Interviewer: What surface of Burkholderia secretion protein EspA does this two-helix minibinder cover?

The target is: MTTITHNPVQFQMSQSVSGSEAGGHNVKNSHPIGDSIAMMLVIMDLLSRQTSAKLDDMQKKSNISRDAQDMANKVEASLAKLIKAEDKTTLDDSVIQYLRENNILVNDKTIDEFLADKEGGKLDKADLMSVKAALESVAGRASDFVQQSQLKMQQLMQNYNTAVQMINSLQSMLAESTKGIASAIR

The starting binder is: QSPKEKKKKKEKQQKELEFVQKFEKRYLELQERKEKASGEERKKIEKEMDELAEEFGEEFQKL

Modelled complex:
């Protein structure tokens, strides 16, 4: 008696054709094709969870890339205020908070360390370029992660389709095997 | 279907079954280790199981 569900893990558990577990230590006494189908359902579940986890990671990195670029754009706006070589300005508090909360280093220093020797929190053009570069590096790495992940996603989807095809093949083999048993009984 | 086509289909299905059973053996060994493990060792084994699933798909495409 087979119950089909959309949850592959539960489907694998209900698709075990072995009654021999009830009869003792008998996983090896179950039908070998049935055991292989159960294994394929486990593999399909693992691949589905890997796909979902990868998609979630890609979304998080896409958000990071966008947010870091938005912060870099705010730094660029501050750069535009500097006309003379000696001009200085402060960072928007939102940029400072973003750098702090995300532990983004500027020239190998925390934002608080970077600002500690800047009187009044005032930054010259070179300082602002360093902050912008740090933010753009974060955005670039996050974007690179998304691009590399697209190739991995294609691979995961192909592996999932392969598992489905193999389950269908094994189910056909099982049906042929059980057909022979039924013919012999009649 | 010709007799040759039926024979090739059964041979392919048999190769696919043998391939799955090879990975089934490796998966069951990891499952047993996982059930005896806790904490960081368990997480390490779970990562190995994910890697096994990826290896399965990559090796199958070579069939």
């Amino acid at each position: 008696m087979t119950t089909i569900t959309h949850n592959p893990v539960q489907f694998q558990m209900s698709q075990s054709v072995s009654g021999s577990e009830a009869g003792g230590h008998n996983v090896k006494n179950s039908h070998p094709i049935g055991d292989s189908i159960a294994m394929m359902l486990v593999i399909m579940d693992l691949l589905s969870r890997q796909t979902s986890a990868k998609l979630d990671d890609m979304q998080k990195k896409s958000n990071i890339s966008r947010d870091a670029q938005d912060m870099a754009n705010k730094v660029e706006a501050s750069l535009a205020k500097l006309i003379k070589a000696e001009d200085k300005t402060t960072l928007d508090d939102s940029v400072i908070q973003y750098l702090r909360e995300n532990n983004i280093l500027v020239n190998d220093k925390t934002i608080d360390e970077f600002l500690a020797d800047k009187e009044g929190g005032k930054l010259d053009k070179a300082d602002l370029m360093s902050v912008k570069a740090a933010l753009e590096s974060v955005a670039g790495r996050a974007s690179d992660f998304v691009q590399q992940s697209q190739l991995k996603m294609q691979q995961l989807m192909q592996n999932y389709n392969t598992a489905v095809q193999m389950i269908n093949s094994l189910q056909s083999m099982l049906a042929e095997s059980t057909k022979g048993i039924a013919s012999a009984i009649r | 279907q010709s007799p040759k086509e039926k024979k090739k289909k059964k041979e392919k299905q048999q190769k696919e079954l043998e391939f799955v059973q090879k990975f089934e053996k490796r998966y069951l060994e990891l499952q047993e280790r996982k059930e005896k493990a806790s904490g960081e060792e368990r997480k390490k084994i779970e990562k190995e199981m994910d890697e096994l699933a990826e290896e399965f798909g990559e090796e199958f495409q070579k069939l």

Designer: A helical patch rich in methionine, leucine and isoleucine, with polar residues alongside. Every structure and binding effect described here is a computational prediction, not a measurement. Each round is compared with the incumbent, the best design so far.

Interviewer: Is binding gained or reduced with Phe19→Val/Glu24→Gln/Glu58→Met?

Designer: Reduced, the prediction says. The original residues touch target Met166, Asp35 and Met39, and Gln155, respectively. The variant has no reliable placement, so no single change can be blamed.

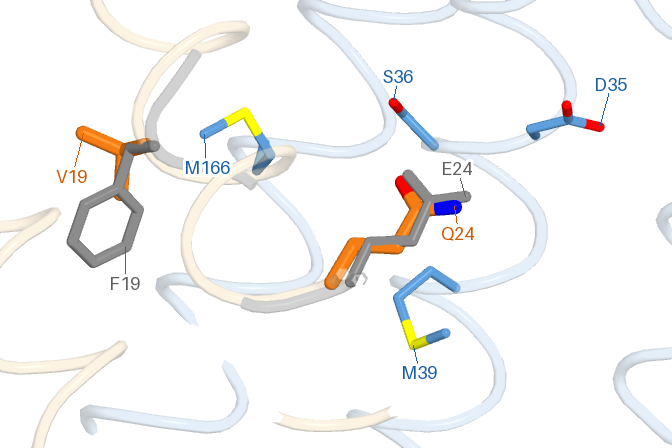
Glu24→Gln and Phe19→Val, with old side chains gray, new ones orange, and target Asp35, Ser36, Met39 and Met166 blue. Here and below, any dashes link polar atoms that lie close in one sampled model; the text goes by what most predictions agree on, which may be fewer bonds.

Interviewer: Is the interaction likely to be reinforced by Glu51→Asp/Ala53→Val/Phe60→Leu?

Designer: Yes, likely reinforced, and all three carry forward. Binder position 53 still meets target Leu46 and Leu47, position 60 still meets target Thr162 and Met166, and 51 has no lasting contact. The aliphatic replacements may fit better, though their contributions aren't separated.

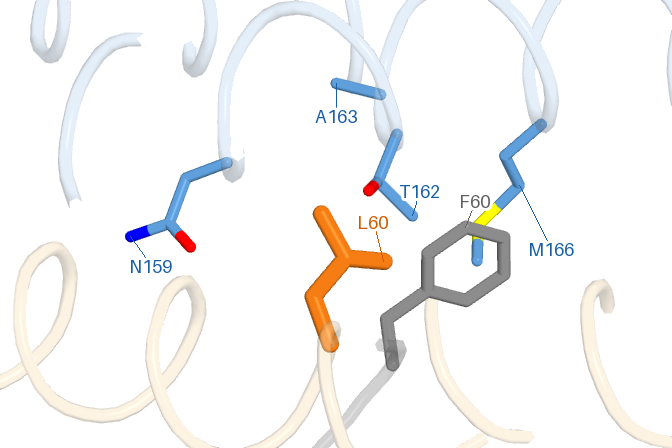
Phe60→Leu beside target Thr162 and Met166.

Interviewer: Should I expect Glu24→Leu to boost binding?

Designer: No, expect a steep decline. The glutamate lies against target Met39 and hydrogen-bonds to Ser36, close to negatively charged Asp35. Leucine removes that like-charge pairing, yet the binder no longer docks convincingly.

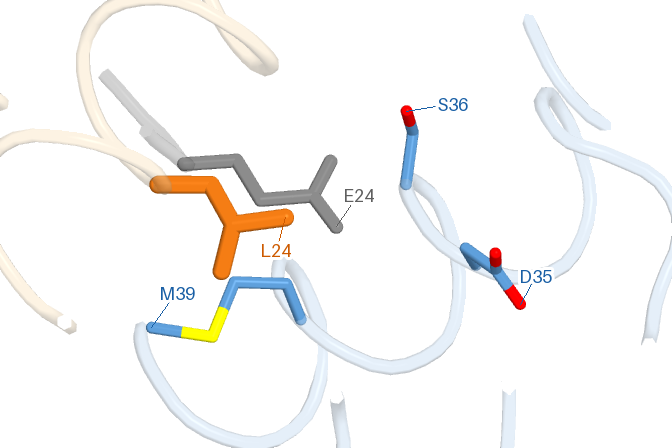
Glu24→Leu near target Asp35, Ser36 and Met39.

Interviewer: After Glu16→Leu/Glu32→Met/Phe56→Leu, does it bind more or less avidly?

Designer: Less avidly, in the model. Binder Leu16 trades a hydrogen bond to target Ser169 for contact with Leu170. Binder Leu56 keeps target Ile43 but loses Met40, while position 32 stays outside the interface. The binder also shifts, which obscures the cause.

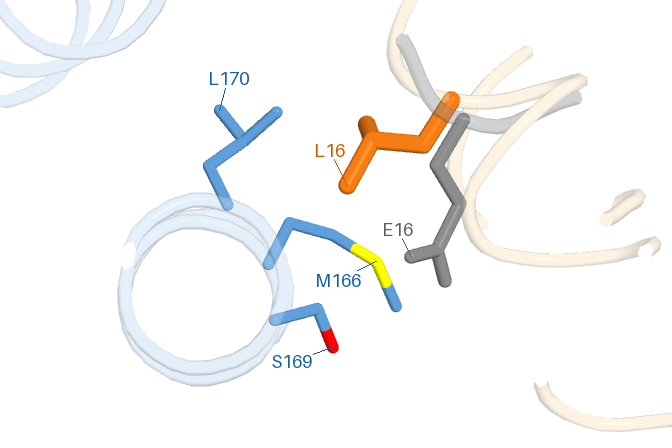
Glu16→Leu with target Met166, Ser169 and Leu170.

Interviewer: Tell me whether Gln21→Leu/Glu32→Ala/Glu58→Gln improves affinity.

Designer: No, predicted affinity drops. These positions at most graze the target, before or after. Contacts elsewhere rearrange, with binder Leu28 leaving target Met39, but nothing clearly explains the drop.

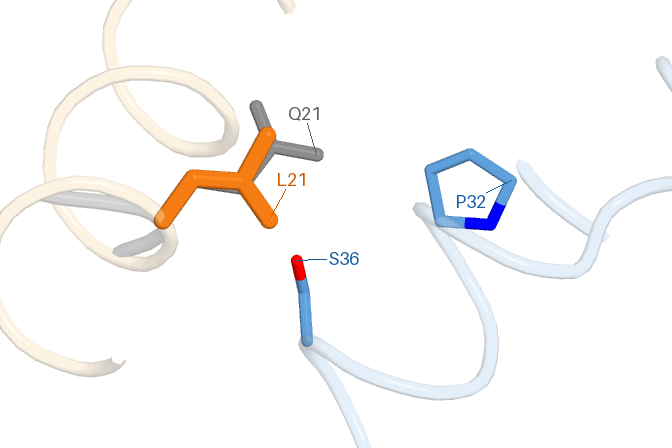
Gln21→Leu near target Pro32 and Ser36.

Interviewer: Is binding gained or reduced with Glu35→Asp?

Designer: Neither; it's predicted to be unchanged, so the incumbent stays. Neither acid holds a contact with the target, which may be why shortening it matters little.

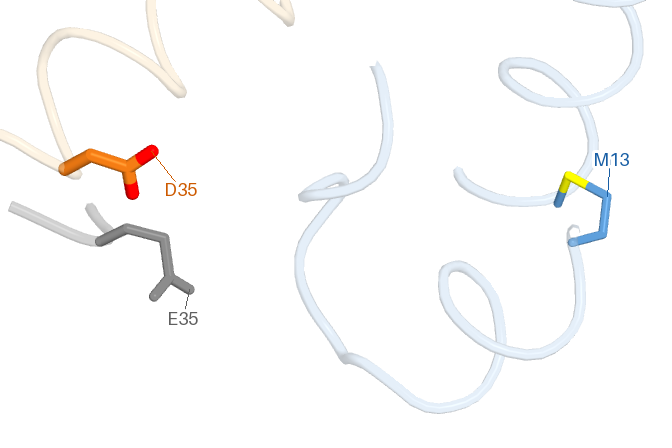
Glu35→Asp with target Met13.

Interviewer: Is Gln13→Leu likely to reinforce the interaction?

Designer: No, it likely undermines it. The glutamine rests on target Met173 and hydrogen-bonds to the backbone of Ser169. With leucine, the binder's placement becomes uncertain, suggesting that the polar amide is useful here.

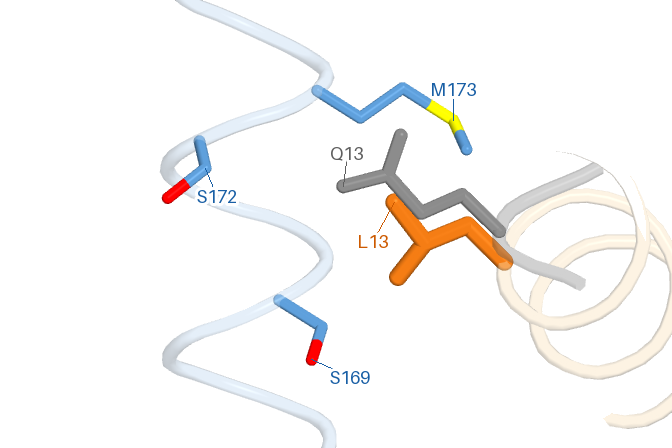
Gln13→Leu beside target Ser169, Ser172 and Met173.

Interviewer: Should I expect a boost from Phe56→Ser?

Designer: No, expect about the same binding, and phenylalanine stays. Serine gives up the ring's contacts with target Met40 and Ile43. Meanwhile binder Val20 and Phe23 pick up target Met39, perhaps compensating.

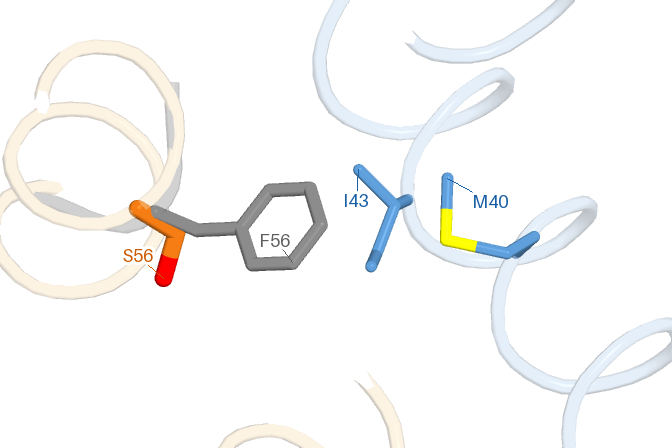
Phe56→Ser with target Met40 and Ile43.

Interviewer: After Phe19→His/Tyr27→Val/Glu54→Tyr, is binding more or less avid?

Designer: Less avid, by prediction, with no dependable arrangement of the complex. In the incumbent, Phe19 touches target Met166, Tyr27 covers target Met39 and Leu46, and Glu54 forms a salt bridge with target Lys152. Losing either nonpolar surface or the charge pair could be responsible.

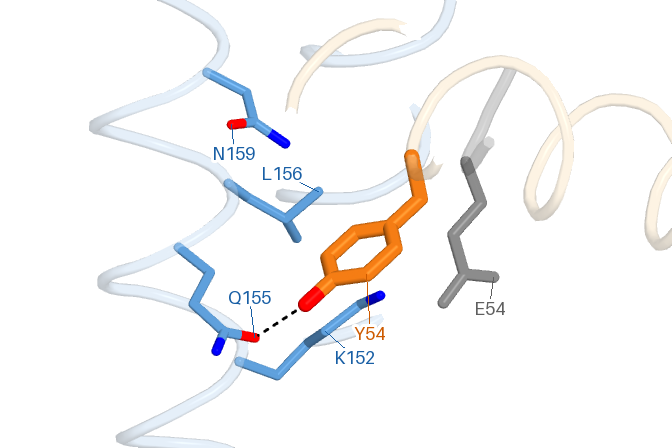
Glu54→Tyr near target Lys152, Gln155 and Asn159.

Interviewer: Does Glu24→Val improve affinity?

Designer: No, computed affinity drops. As with leucine, the binder finds no convincing position. Glutamate's spot beside target Ser36 and Met39 apparently doesn't suit a purely aliphatic side chain.

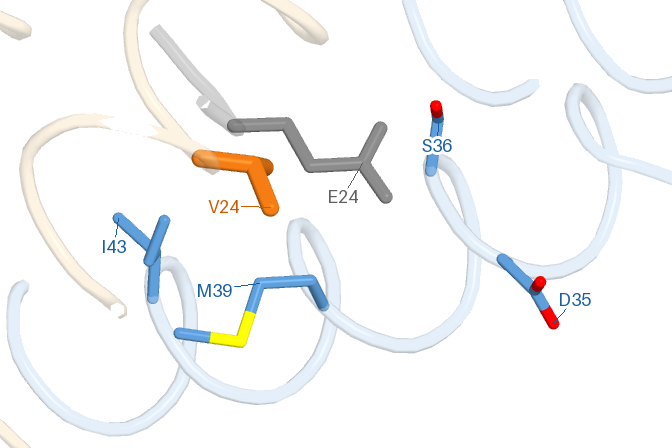
Glu24→Val with target Asp35, Ser36 and Met39.

Interviewer: Is binding gained or reduced with Gly57→Met?

Designer: Gained, in the prediction, making this the new incumbent. Glycine only brushes target Asn159, whereas methionine reaches target Ile43, Asn159, Thr162 and Ala163, and the binder shifts. The long, flexible side chain probably fills space that glycine leaves empty.

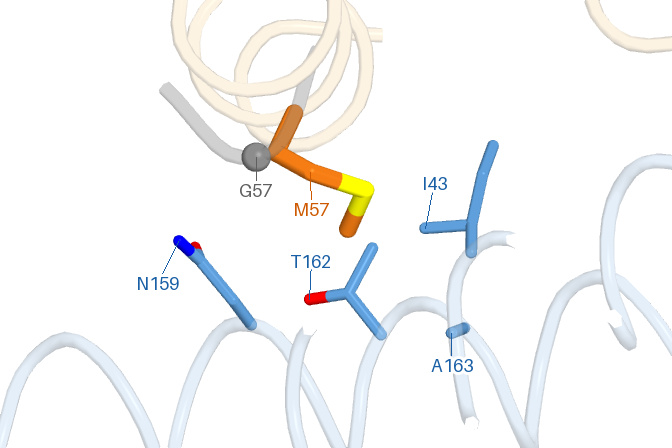
Gly57→Met among target Ile43, Asn159, Thr162 and Ala163.

Interviewer: Is the interaction likely to be reinforced by Glu24→Trp/Glu54→Asp/Gln61→Lys?

Designer: No, likely undermined. Tryptophan touches target Met39 and Val42 but lacks the bond to Ser36. Aspartate loses the salt bridge to target Lys152, perhaps being too short. Lysine keeps a hydrogen bond to target Asn159 but loses Thr162. Any of these could contribute.

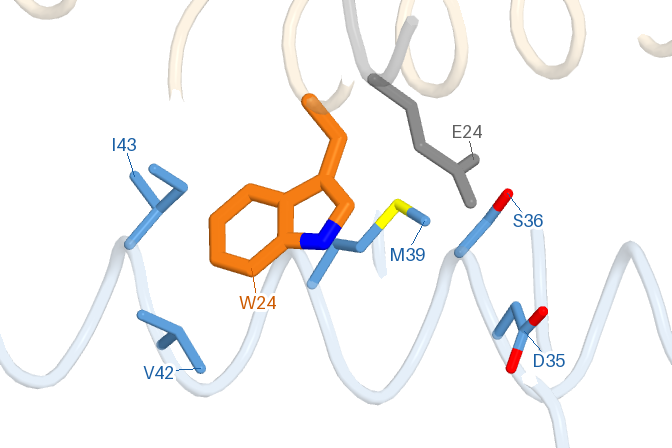
Glu24→Trp near target Ser36, Met39 and Val42.

Interviewer: Should I expect Gln13→Arg/Tyr27→Asn/Gln61→Leu to boost binding?

Designer: No, expect a large decline. Binder Gln13 and Tyr27 lie against target Met173 and Met39 respectively, and binder Gln61 hydrogen-bonds to target Asn159, which leucine's side chain cannot do. The variant can't be placed reliably, so its contacts are unknown.

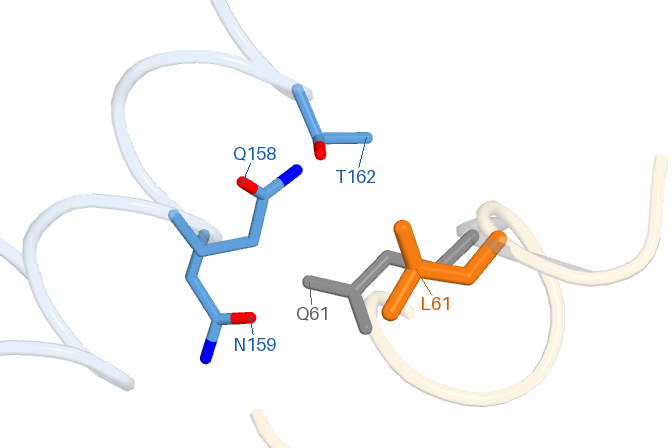
Gln61→Leu beside target Gln158, Asn159 and Thr162.

Interviewer: After Glu16→Val/Gln31→Pro/Phe56→Leu, does it bind more or less avidly?

Designer: Apparently neither; modelled binding looks unchanged, and the incumbent stays. Valine adds target Leu170 to Met166, and leucine exchanges target Met40 for Ile43. Proline often disrupts helices, but position 31 is off the interface and the combination shows no net cost.

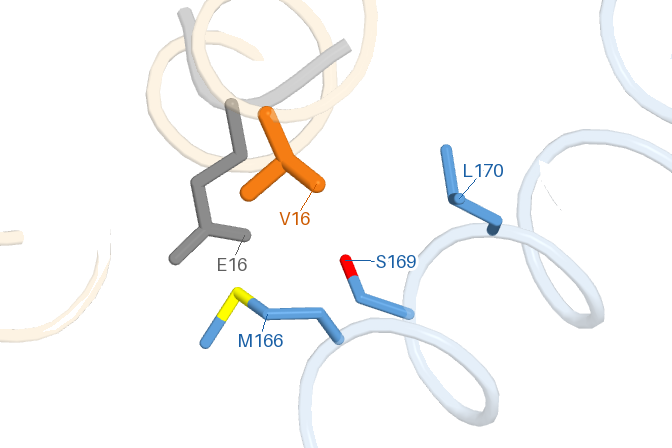
Glu16→Val with target Met166, Ser169 and Leu170.

Interviewer: Tell me whether Glu16→Gln improves affinity.

Designer: No, predicted affinity is steady, so glutamate remains. Glutamine keeps target Met166 and adds a hydrogen bond to Ser169. Such bonds compete with water, which may limit the benefit.

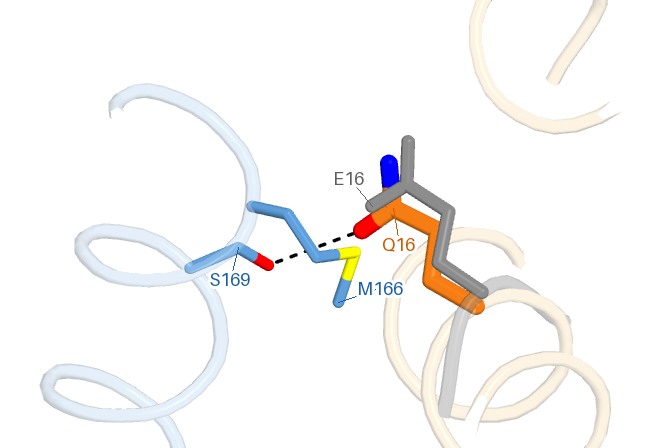
Glu16→Gln beside target Met166 and Ser169.

Interviewer: Is binding gained or reduced with Val20→Gly/Gln21→Glu/Glu24→Tyr?

Designer: Greatly reduced, by prediction. Valine sits against target Ser36, Met40 and Met166, while glycine hardly reaches the surface and may loosen the helix. The new glutamate puts negative charge near target Asp35, and tyrosine lies on target Asp35, Ala38 and Met39 without bonding to Ser36. All three are plausible liabilities.

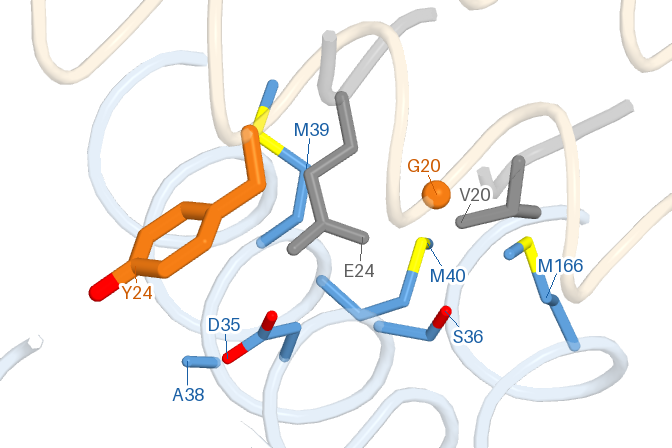
Glu24→Tyr and Val20→Gly with target Asp35, Met39, Met40 and Met166.

Interviewer: Is the interaction likely to be reinforced by Val20→Ile/Phe23→Met/Met49→Ile?

Designer: Yes, likely reinforced, and all three are kept. Binder Ile20 retains valine's contacts and adds target Met39 and Leu170. Binder Met23 touches target Met39 and Ile43, as phenylalanine does, and binder Ile49 newly reaches target Leu46. Broader hydrophobic packing probably helps, though no one change can take the credit.

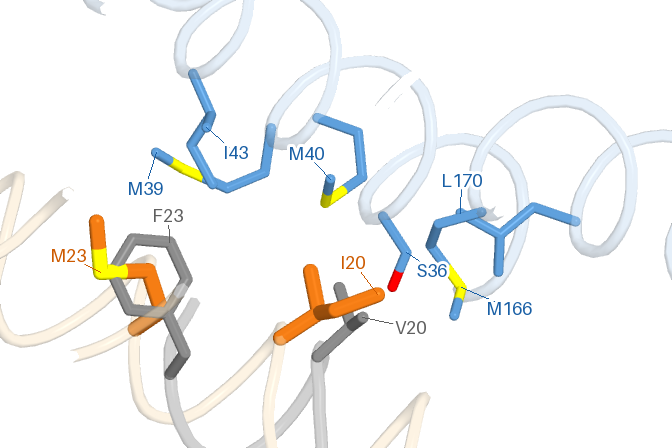
Val20→Ile and Phe23→Met with target Met39, Met40, Ile43 and Leu170.

Interviewer: Which design is best overall?

Designer: That incumbent, predicted to bind far better than the start, with a confidently modelled interface. It carries Val20→Ile/Phe23→Met/Met49→Ile/Glu51→Asp/Ala53→Val/Gly57→Met/Phe60→Leu.

Its sequence is: QSPKEKKKKKEKQQKELEFIQKMEKRYLELQERKEKASGEERKKIEKEIDDLVEEFMEELQKL

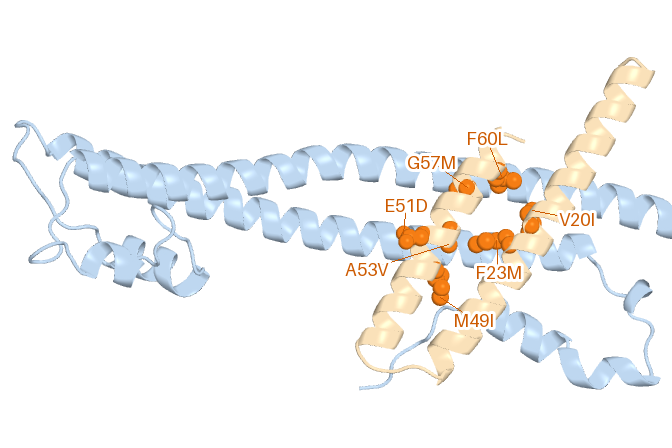
The final complex, with the target pale blue, the binder pale orange and side chains that differ from the start as orange spheres.

Interviewer: What does this target want from a binder?

Designer: The predictions favor aliphatic side chains and methionine over its hydrophobic patch. Binder Ile20 and Met23, helped by Tyr27, cover the area around target Met39. Binder Ile49 and Val53 meet target Leu46, while binder Leu17 and Leu60 meet target Met173 and Met166 respectively. The one isolated gain is methionine at 57, against target Asn159, Thr162 and Ala163. The ring at 56 appears dispensable.

They also favor keeping the binder's polar Gln13 and Glu24, although Glu24's hydrogen bond is absent from the best design and can't by itself explain that preference. Evidence for binder Tyr27, for Glu54 opposite target Lys152 and for Gln61 opposite target Asn159 is weaker, coming from combined changes. The predictions argue against leucine at 13, hydrophobic replacements at 24 and, less certainly, glycine at 20 or extra negative charge beside target Asp35.